A nanobody against ribosomal protein S14

A tryptophan sits in one of the target's helices, close to a loop whose backbone is free to make hydrogen bonds. It marks our site on the 30S ribosomal protein S14 of Bifidobacterium callimiconis. The structures and binding outcomes we discuss are all computed, with no measured affinity behind them.

The target sequence is: MTWEKSNEEYQNTVSTFPFTLRNGDSFPNNMSDDGGKSTLYAEGWGQDQAYFYWECSTERYILDNHQTDSAGTQEALNDLRKMTETNWYKTYIEDPDNNFVNDVITPAGLGDVSMLQEFYQSDCIWYRKINNIN

The starting nanobody is: QVQLQESGGGLVQSGGSLRLSCAASRNSAGSNITGWYRQAPGNQRELVASILFRNMMKYVDSVKGRFTISRDIAENTVYLQMNSLNPEDTAVYYCKGYSLRDGRVDEYWGKGTQVTVSS

Modelled complex:
């Protein structure tokens, strides 16, 4: 798909997004152009950009607040678990060992956010760039 | 600055296999390599494979079942195993990575490695 078609996929996904952003965040109007606007992308790439942006917003909230907002943290973790049950995740993400639930979500629910922090550092670059976060 | 170095390209017969490697010459938080792209002459660059957290990965449809992306965390290296190659896979293959410093994201491309598949 062209970047433009992937961006339409992104915008459509955002317009019906099933989860709430946190931290006062909003979705960017357009998906990332860091891969280049002349690059061809896989089907589902625009959906990935929307879901990962939302995921990163939610992970930031947990990392910042898990010690002071237990109820909000549990709500956020529940939404992350629901994300792994979406048709998007099942279709476009190869996670055969269910590593995200087993290594990130479940430990975070028990107070160990170390893997969630690692994910946020490795896979939330666009989110952090858009929001001017180190 | 981060420099990415691809290796493992070359000439191969149709049906053959190659394994590409991508390593960072300077490590800024370890595993900053995110995936592989390719570009044939006269064509747009296309995404081939992305590696996500903890070996979660995504492939373009044309390579599913034939290509496998992987990471060696200890060596800070990302690989692309390419099996059942056909002439349409002929391209320069690039790896992509990033560096994050003081709220800046700088994205880096490797120099590319040529893959040529003969009929």
């Amino acid at each position: 798909m062209t970047w433009e078609k992937s961006n339409e996929e992104y915008q459509n996904t955002v317009s019906t997004f099933p989860f709430t952003l946190r931290n006062g965040d909003s979705f960017p109007n357009n998906m990332s152009d860091d891969g280049g606007k002349s690059t061809l992308y896989a089907e589902g790439w625009g959906q990935d950009q929307a879901y990962f942006y939302w995921e990163c917003s939610t992970e930031r909230y947990i990392l910042d607040n898990h010690q002071t907002d237990s109820a909000g943290t549990q709500e956020a973790l529940n939404d992350l678990r629901k994300m792994t049950e979406t048709n998007w995740y099942k279709t476009y993400i190869e996670d055969p060992d269910n590593n995200f639930v087993n290594d990130v979500i479940t430990p975070a629910g028990l107070g160990d956010v170390s893997m969630l922090q690692e994910f946020y550092q490795s896979d939330c670059i666009w989110y952090r760039k858009i929001n001017n976060i180190n | 600055q981060v420099q990415l170095q691809e290796s493992g390209g070359g000439l191969v017969q149709s049906g053959g296999s190659l394994r590409l490697s991508c390593a960072a010459s300077r490590n800024s938080a370890g595993s900053n390599i995110t995936g592989w792209y390719r570009q044939a002459p006269g064509n747009q660059r296309e995404l081939v494979a992305s590696i996500l957290f903890r070996n979660m990965m995504k492939y373009v449809d044309s390579v599913k079942g034939r290509f496998t992306i992987s990471r060696d965390i200890a060596e800070n290296t990302v690989y692309l195993q390419m099996n059942s190659l056909n002439p349409e896979d002929t391209a320069v293959y690039y790896c992509k990575g990033y560096s994050l410093r003081d709220g800046r994201v700088d994205e880096y491309w490797g120099k590319g490695t040529q893959v040529t598949v003969s009929s």

Numbering runs sequentially along each chain, without an antibody scheme. The tryptophan is target Trp45. The nanobody's framework lies along the preceding loop, while CDR2 and CDR3 reach the neighboring helices. Each design is compared with the parent, meaning the best sequence so far.

We begin with Y98W in CDR3, where the tyrosine touches target Ile125 and hydrogen-bonds to the backbone of Ser122. Predicted affinity is about the same, and the parent stays. The tryptophan gives up that bond but lies against target Gln121, Ser122 and Ile125, so extra surface may offset the loss.

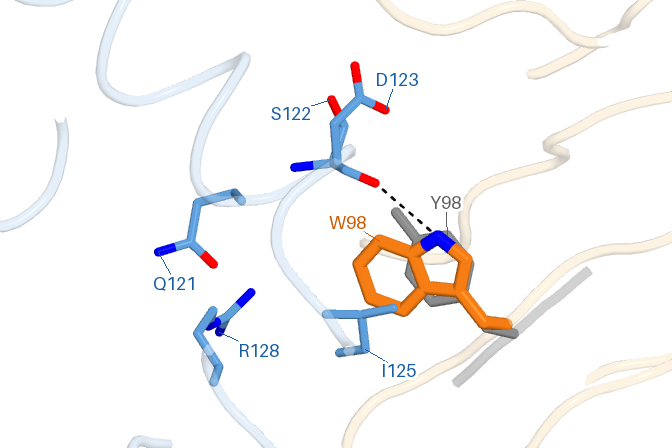
Y98W near target Gln121, Ser122 and Ile125, with the old side chain gray, the new one orange and target residues blue. Only one of the repeated predictions is pictured each time, with dashes for its possible hydrogen bonds; the discussion ignores those that don't recur across predictions.

Next comes K58L+D102I+G103S. Lys58, in CDR2, rests on target Trp45, forms a salt bridge with Asp48 and bonds to the Glu43 backbone. In CDR3, Asp102 has no lasting contact and Gly103 grazes target Asn134. This design is far less likely to bind, by the model, and is dropped. It has no reliable placement on the target. Losing the lysine's charge is a plausible cause, though the CDR3 substitutions could also contribute.

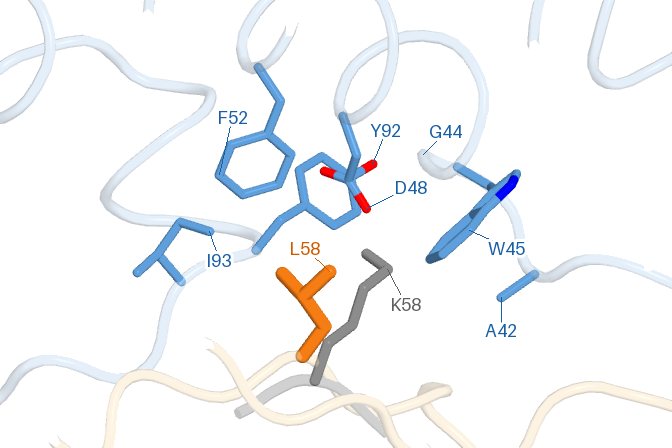
K58L with target Trp45, Asp48 and Tyr92.

F53R replaces a CDR2 ring that sits against target Val104, Met115, Glu118 and Phe119, while its backbone bonds to Asp123. Computed binding goes down, so we keep the phenylalanine. The model cannot settle on a complex, but a charged side chain probably suits this largely nonpolar patch poorly.

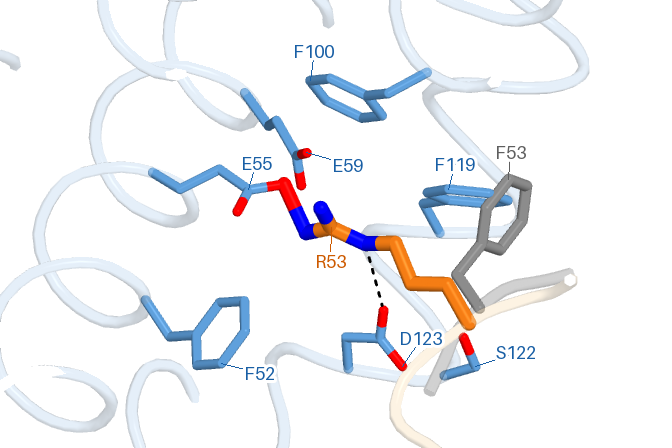
F53R with target Phe52, Glu55, Phe119 and Asp123.

S50G removes a small CDR2 side chain that only brushes target Trp45. Predicted binding holds level, and the parent is retained. Glycine makes no steady contact, and some hydrogen bonds shift elsewhere, including loss of the one from binder Lys58 to target Glu43. The serine seems to contribute little.

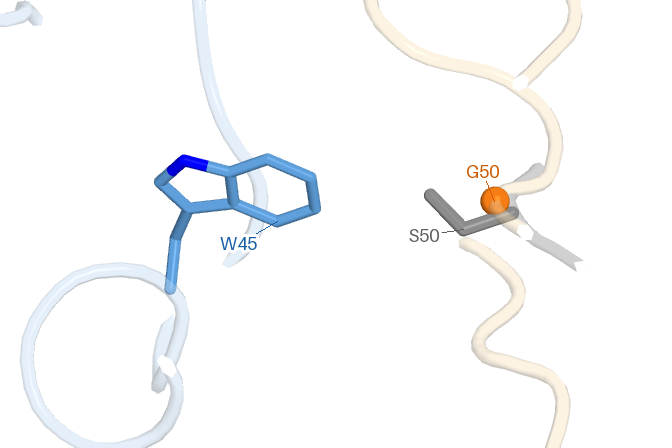
S50G beside target Trp45.

In R54L, the outgoing CDR2 arginine leans on target Met115. The substitution is predicted to boost binding, and this design becomes the parent. Leucine keeps Met115 and adds target Asn99, through both packing and a hydrogen bond from its own backbone. Binder Asn32 and Phe53 also pick up target Ser122. A compact nonpolar side chain may simply fit better beside methionine.

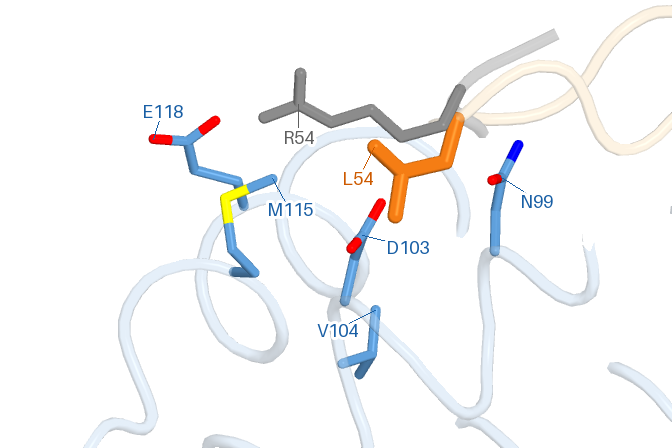
R54L with target Asn99, Val104 and Met115.

Now consider L52E+M57A+Y98G. In CDR2, Leu52 touches target Phe52 and Asp123, while Met57 contacts target Glu94 and Pro96 and pairs backbones with Glu94. Tyr98 rests on target Ile125. Predicted affinity is much lower, and we discard the design. No dependable binding geometry emerges. Glutamate might be repelled by Asp123, and glycine leaves no side chain to cover Ile125, but we cannot apportion the blame.

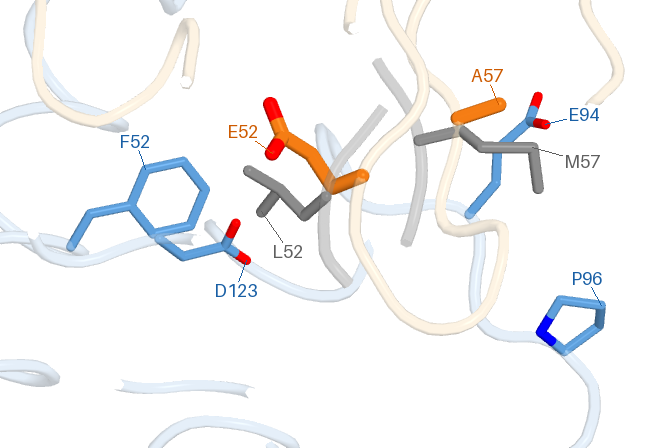
M57A and L52E with target Phe52, Glu94, Pro96 and Asp123.

S50K returns to the serine at the edge of target Trp45. The design is predicted to bind worse and is set aside. Lysine does reach the ring, while binder Lys58 loses its bond to target Glu43. That bond also disappears harmlessly with S50G, so it is an incomplete explanation; crowding or charge near Lys58 may matter.

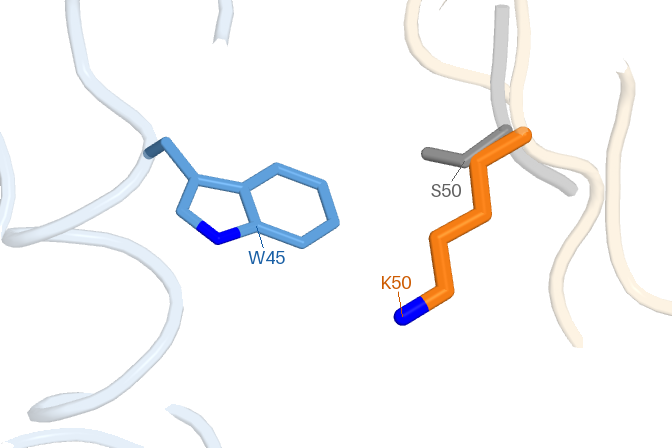
S50K beside target Trp45.

With L52R, we again alter the leucine lying against target Phe52 and Asp123. Computed binding goes up sharply, and we have a new parent. Arginine retains both contacts, reaches target Phe119, forms a salt bridge with Glu55 and bonds to the Asp123 backbone. The likely reason is that it serves both sides of a mixed pocket, with its long stem against aromatic rings and its positive tip among acids.

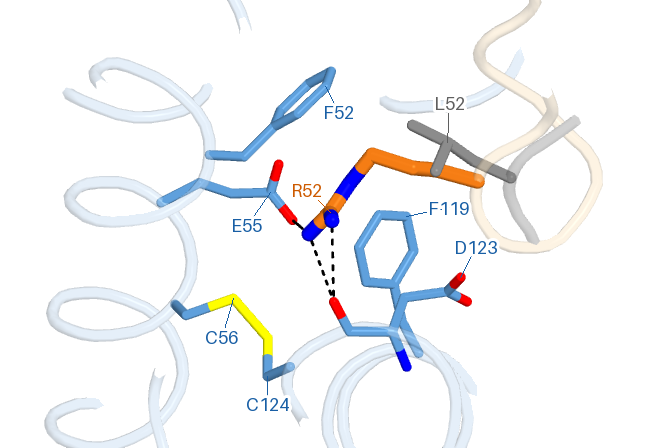
L52R with target Phe52, Glu55, Phe119 and Asp123.

Y98M exchanges the CDR3 tyrosine, which in this parent just packs against target Ile125. Predicted affinity is higher, so the methionine is carried forward. It touches target Asp34 as well as Ile125, and binder Glu107 gains a bond to the backbone of target Gly35. A flexible chain may settle between helix and loop more easily than either aromatic ring.

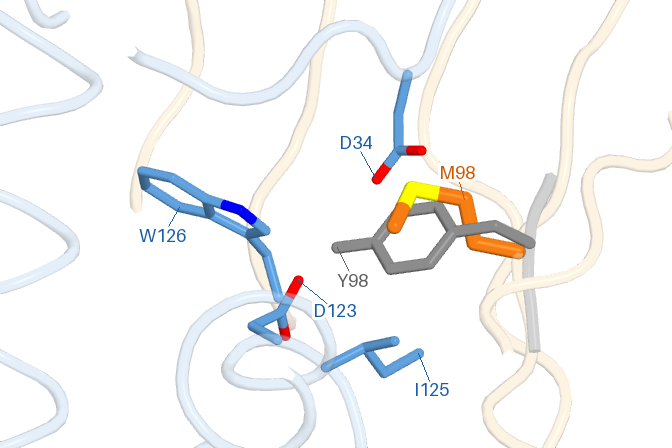
Y98M with target Asp34 and Ile125.

F53I tests the ring that now covers target Met115, Glu118 and Phe119. The substitution is predicted to diminish binding and is not kept. Isoleucine preserves the backbone bond to target Asp123 and touches Phe119 and Ser122, but no longer reaches Met115 or Glu118. Being nonpolar is apparently not enough here; the ring's breadth seems to count.

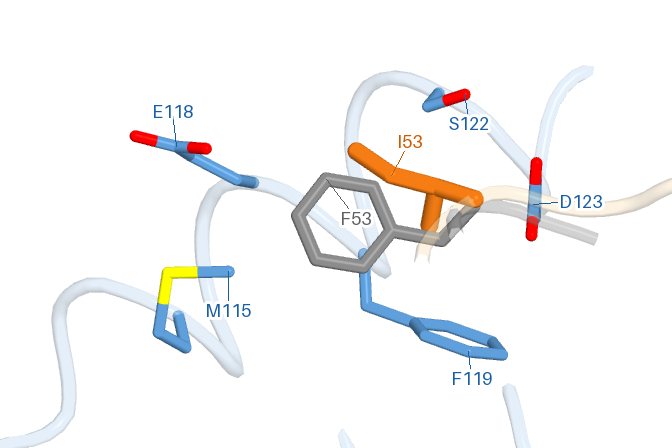
F53I with target Met115, Glu118, Phe119 and Asp123.

M56I+M57A+E107N spans CDR2 and CDR3. Met56 lies among target Phe52, Tyr89, Ile93, Phe100 and Phe119, and Met57 pairs backbones with target Glu94. Glu107 bonds to target Gly35 but sits near the like charge of Asp34. By the model, this design is more likely to bind, and it becomes the parent. Ile56 contacts target Asp95, Phe100 and Phe119, Ala57 keeps the backbone pairing, and Asn107 hydrogen-bonds to Asp34. Binder Arg52 also gains a salt bridge to target Asp123. Relieving repulsion at Asp34 is an attractive explanation, although no substitution here is tested alone.

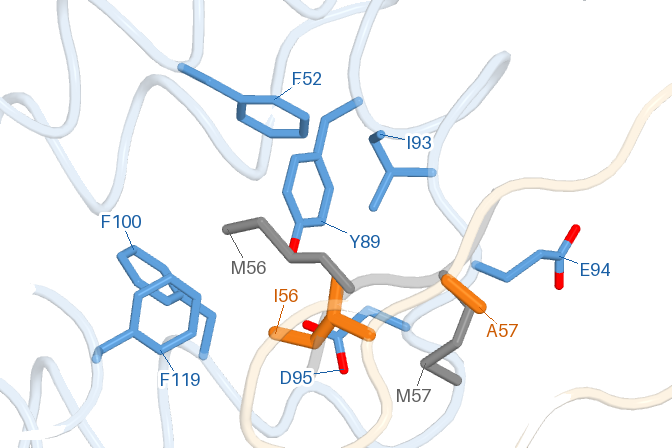
M56I and M57A with target Glu94, Asp95, Phe100 and Phe119.

N55S shortens a CDR2 residue that scarcely meets target Glu94. Computed binding is essentially unchanged, and Asn55 stays. Serine is equally peripheral, which probably explains the indifference.

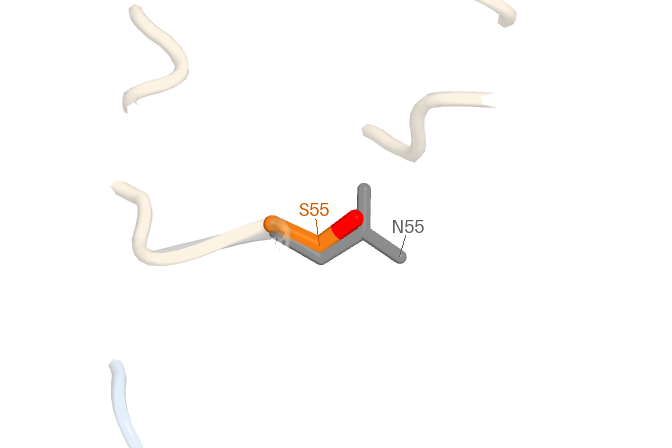
N55S, with no target residue near enough to draw.

L100I reshapes a CDR3 leucine resting on target Arg128 and Lys129. The design is predicted to bind about as well as the parent, which we keep. Isoleucine trades Lys129 for target Ile125, apparently an even exchange.

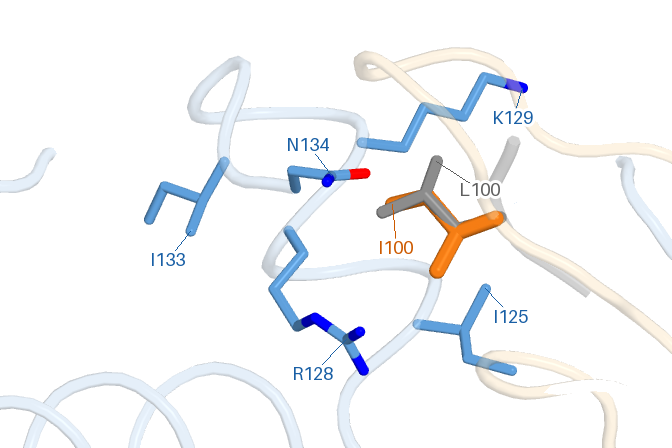
L100I with target Ile125, Arg128 and Lys129.

I56E puts an acid where isoleucine touches target Asp95, Phe100 and Phe119. Predicted affinity hardly moves, and Ile56 remains. Glutamate loses Phe100 and sits near the negative Asp95, while binder Asn32 gains contacts with target Ser122 and Asp123. Those might compensate, but the contacts do not clearly explain this tolerance.

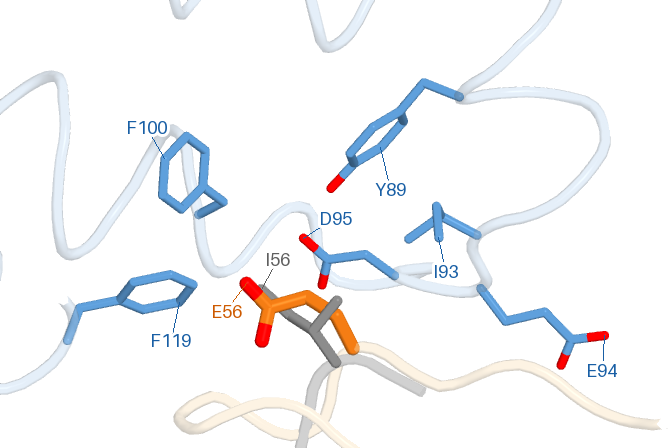
I56E with target Asp95, Phe100 and Phe119.

In S31T+A57T+K58R, Ser31 of CDR1 starts out skimming target Ser122, Ala57 pairs with the target's Glu94 backbone, and Lys58 engages target Glu43, Trp45 and Asp48. Computed binding is comparable, so the parent stands. Thr31 has no steady contact, and Thr57 keeps the pairing. Arg58 preserves the salt bridge, bonds to the backbones of target Glu43 and Gly44, and packs against Tyr92 instead of Trp45. Conserving the charge and the pairing probably keeps things level.

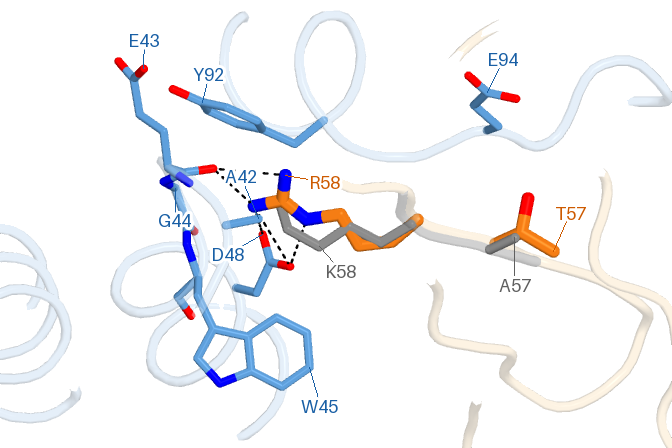
K58R and A57T with target Glu43, Gly44, Asp48, Tyr92 and Glu94.

The best design overall carries L52R+R54L+M56I+M57A+Y98M+E107N. It is predicted to bind far better than the start, with a confidently modelled interface.

Its sequence is: QVQLQESGGGLVQSGGSLRLSCAASRNSAGSNITGWYRQAPGNQRELVASIRFLNIAKYVDSVKGRFTISRDIAENTVYLQMNSLNPEDTAVYYCKGMSLRDGRVDNYWGKGTQVTVSS

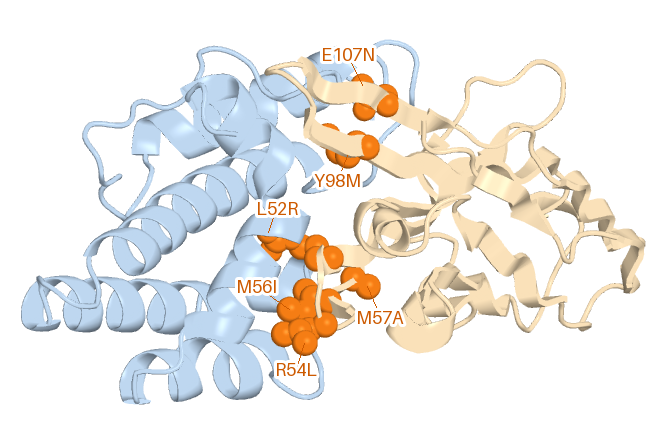
The final complex, with the target pale blue, the binder pale orange and side chains that differ from the start as orange spheres.

So what does this target want? The predictions favor a CDR2 with arginine at 52, between target Phe52 and Phe119 and the acids Glu55 and Asp123. They favor phenylalanine at 53 and leucine at 54 over the patch around target Met115, and are consistent with keeping a positive charge at 58 for target Asp48. In CDR3 they favor methionine at 98 against target Ile125 and, less certainly, neutral asparagine at 107 beside target Asp34.

Backbone pairing supports these side chains, from binder Ala57 to target Glu94 and from the untested framework residues Arg45 and Leu47 to target Leu40. Binder positions 55, 56 and 100 tolerate the alternatives tried. The predictions argue against lysine at 50 and against replacing the ring at 53 with arginine or isoleucine. An acid at 52, glycine at 98 and loss of the charge at 58 also deserve caution, though each appears only alongside other substitutions.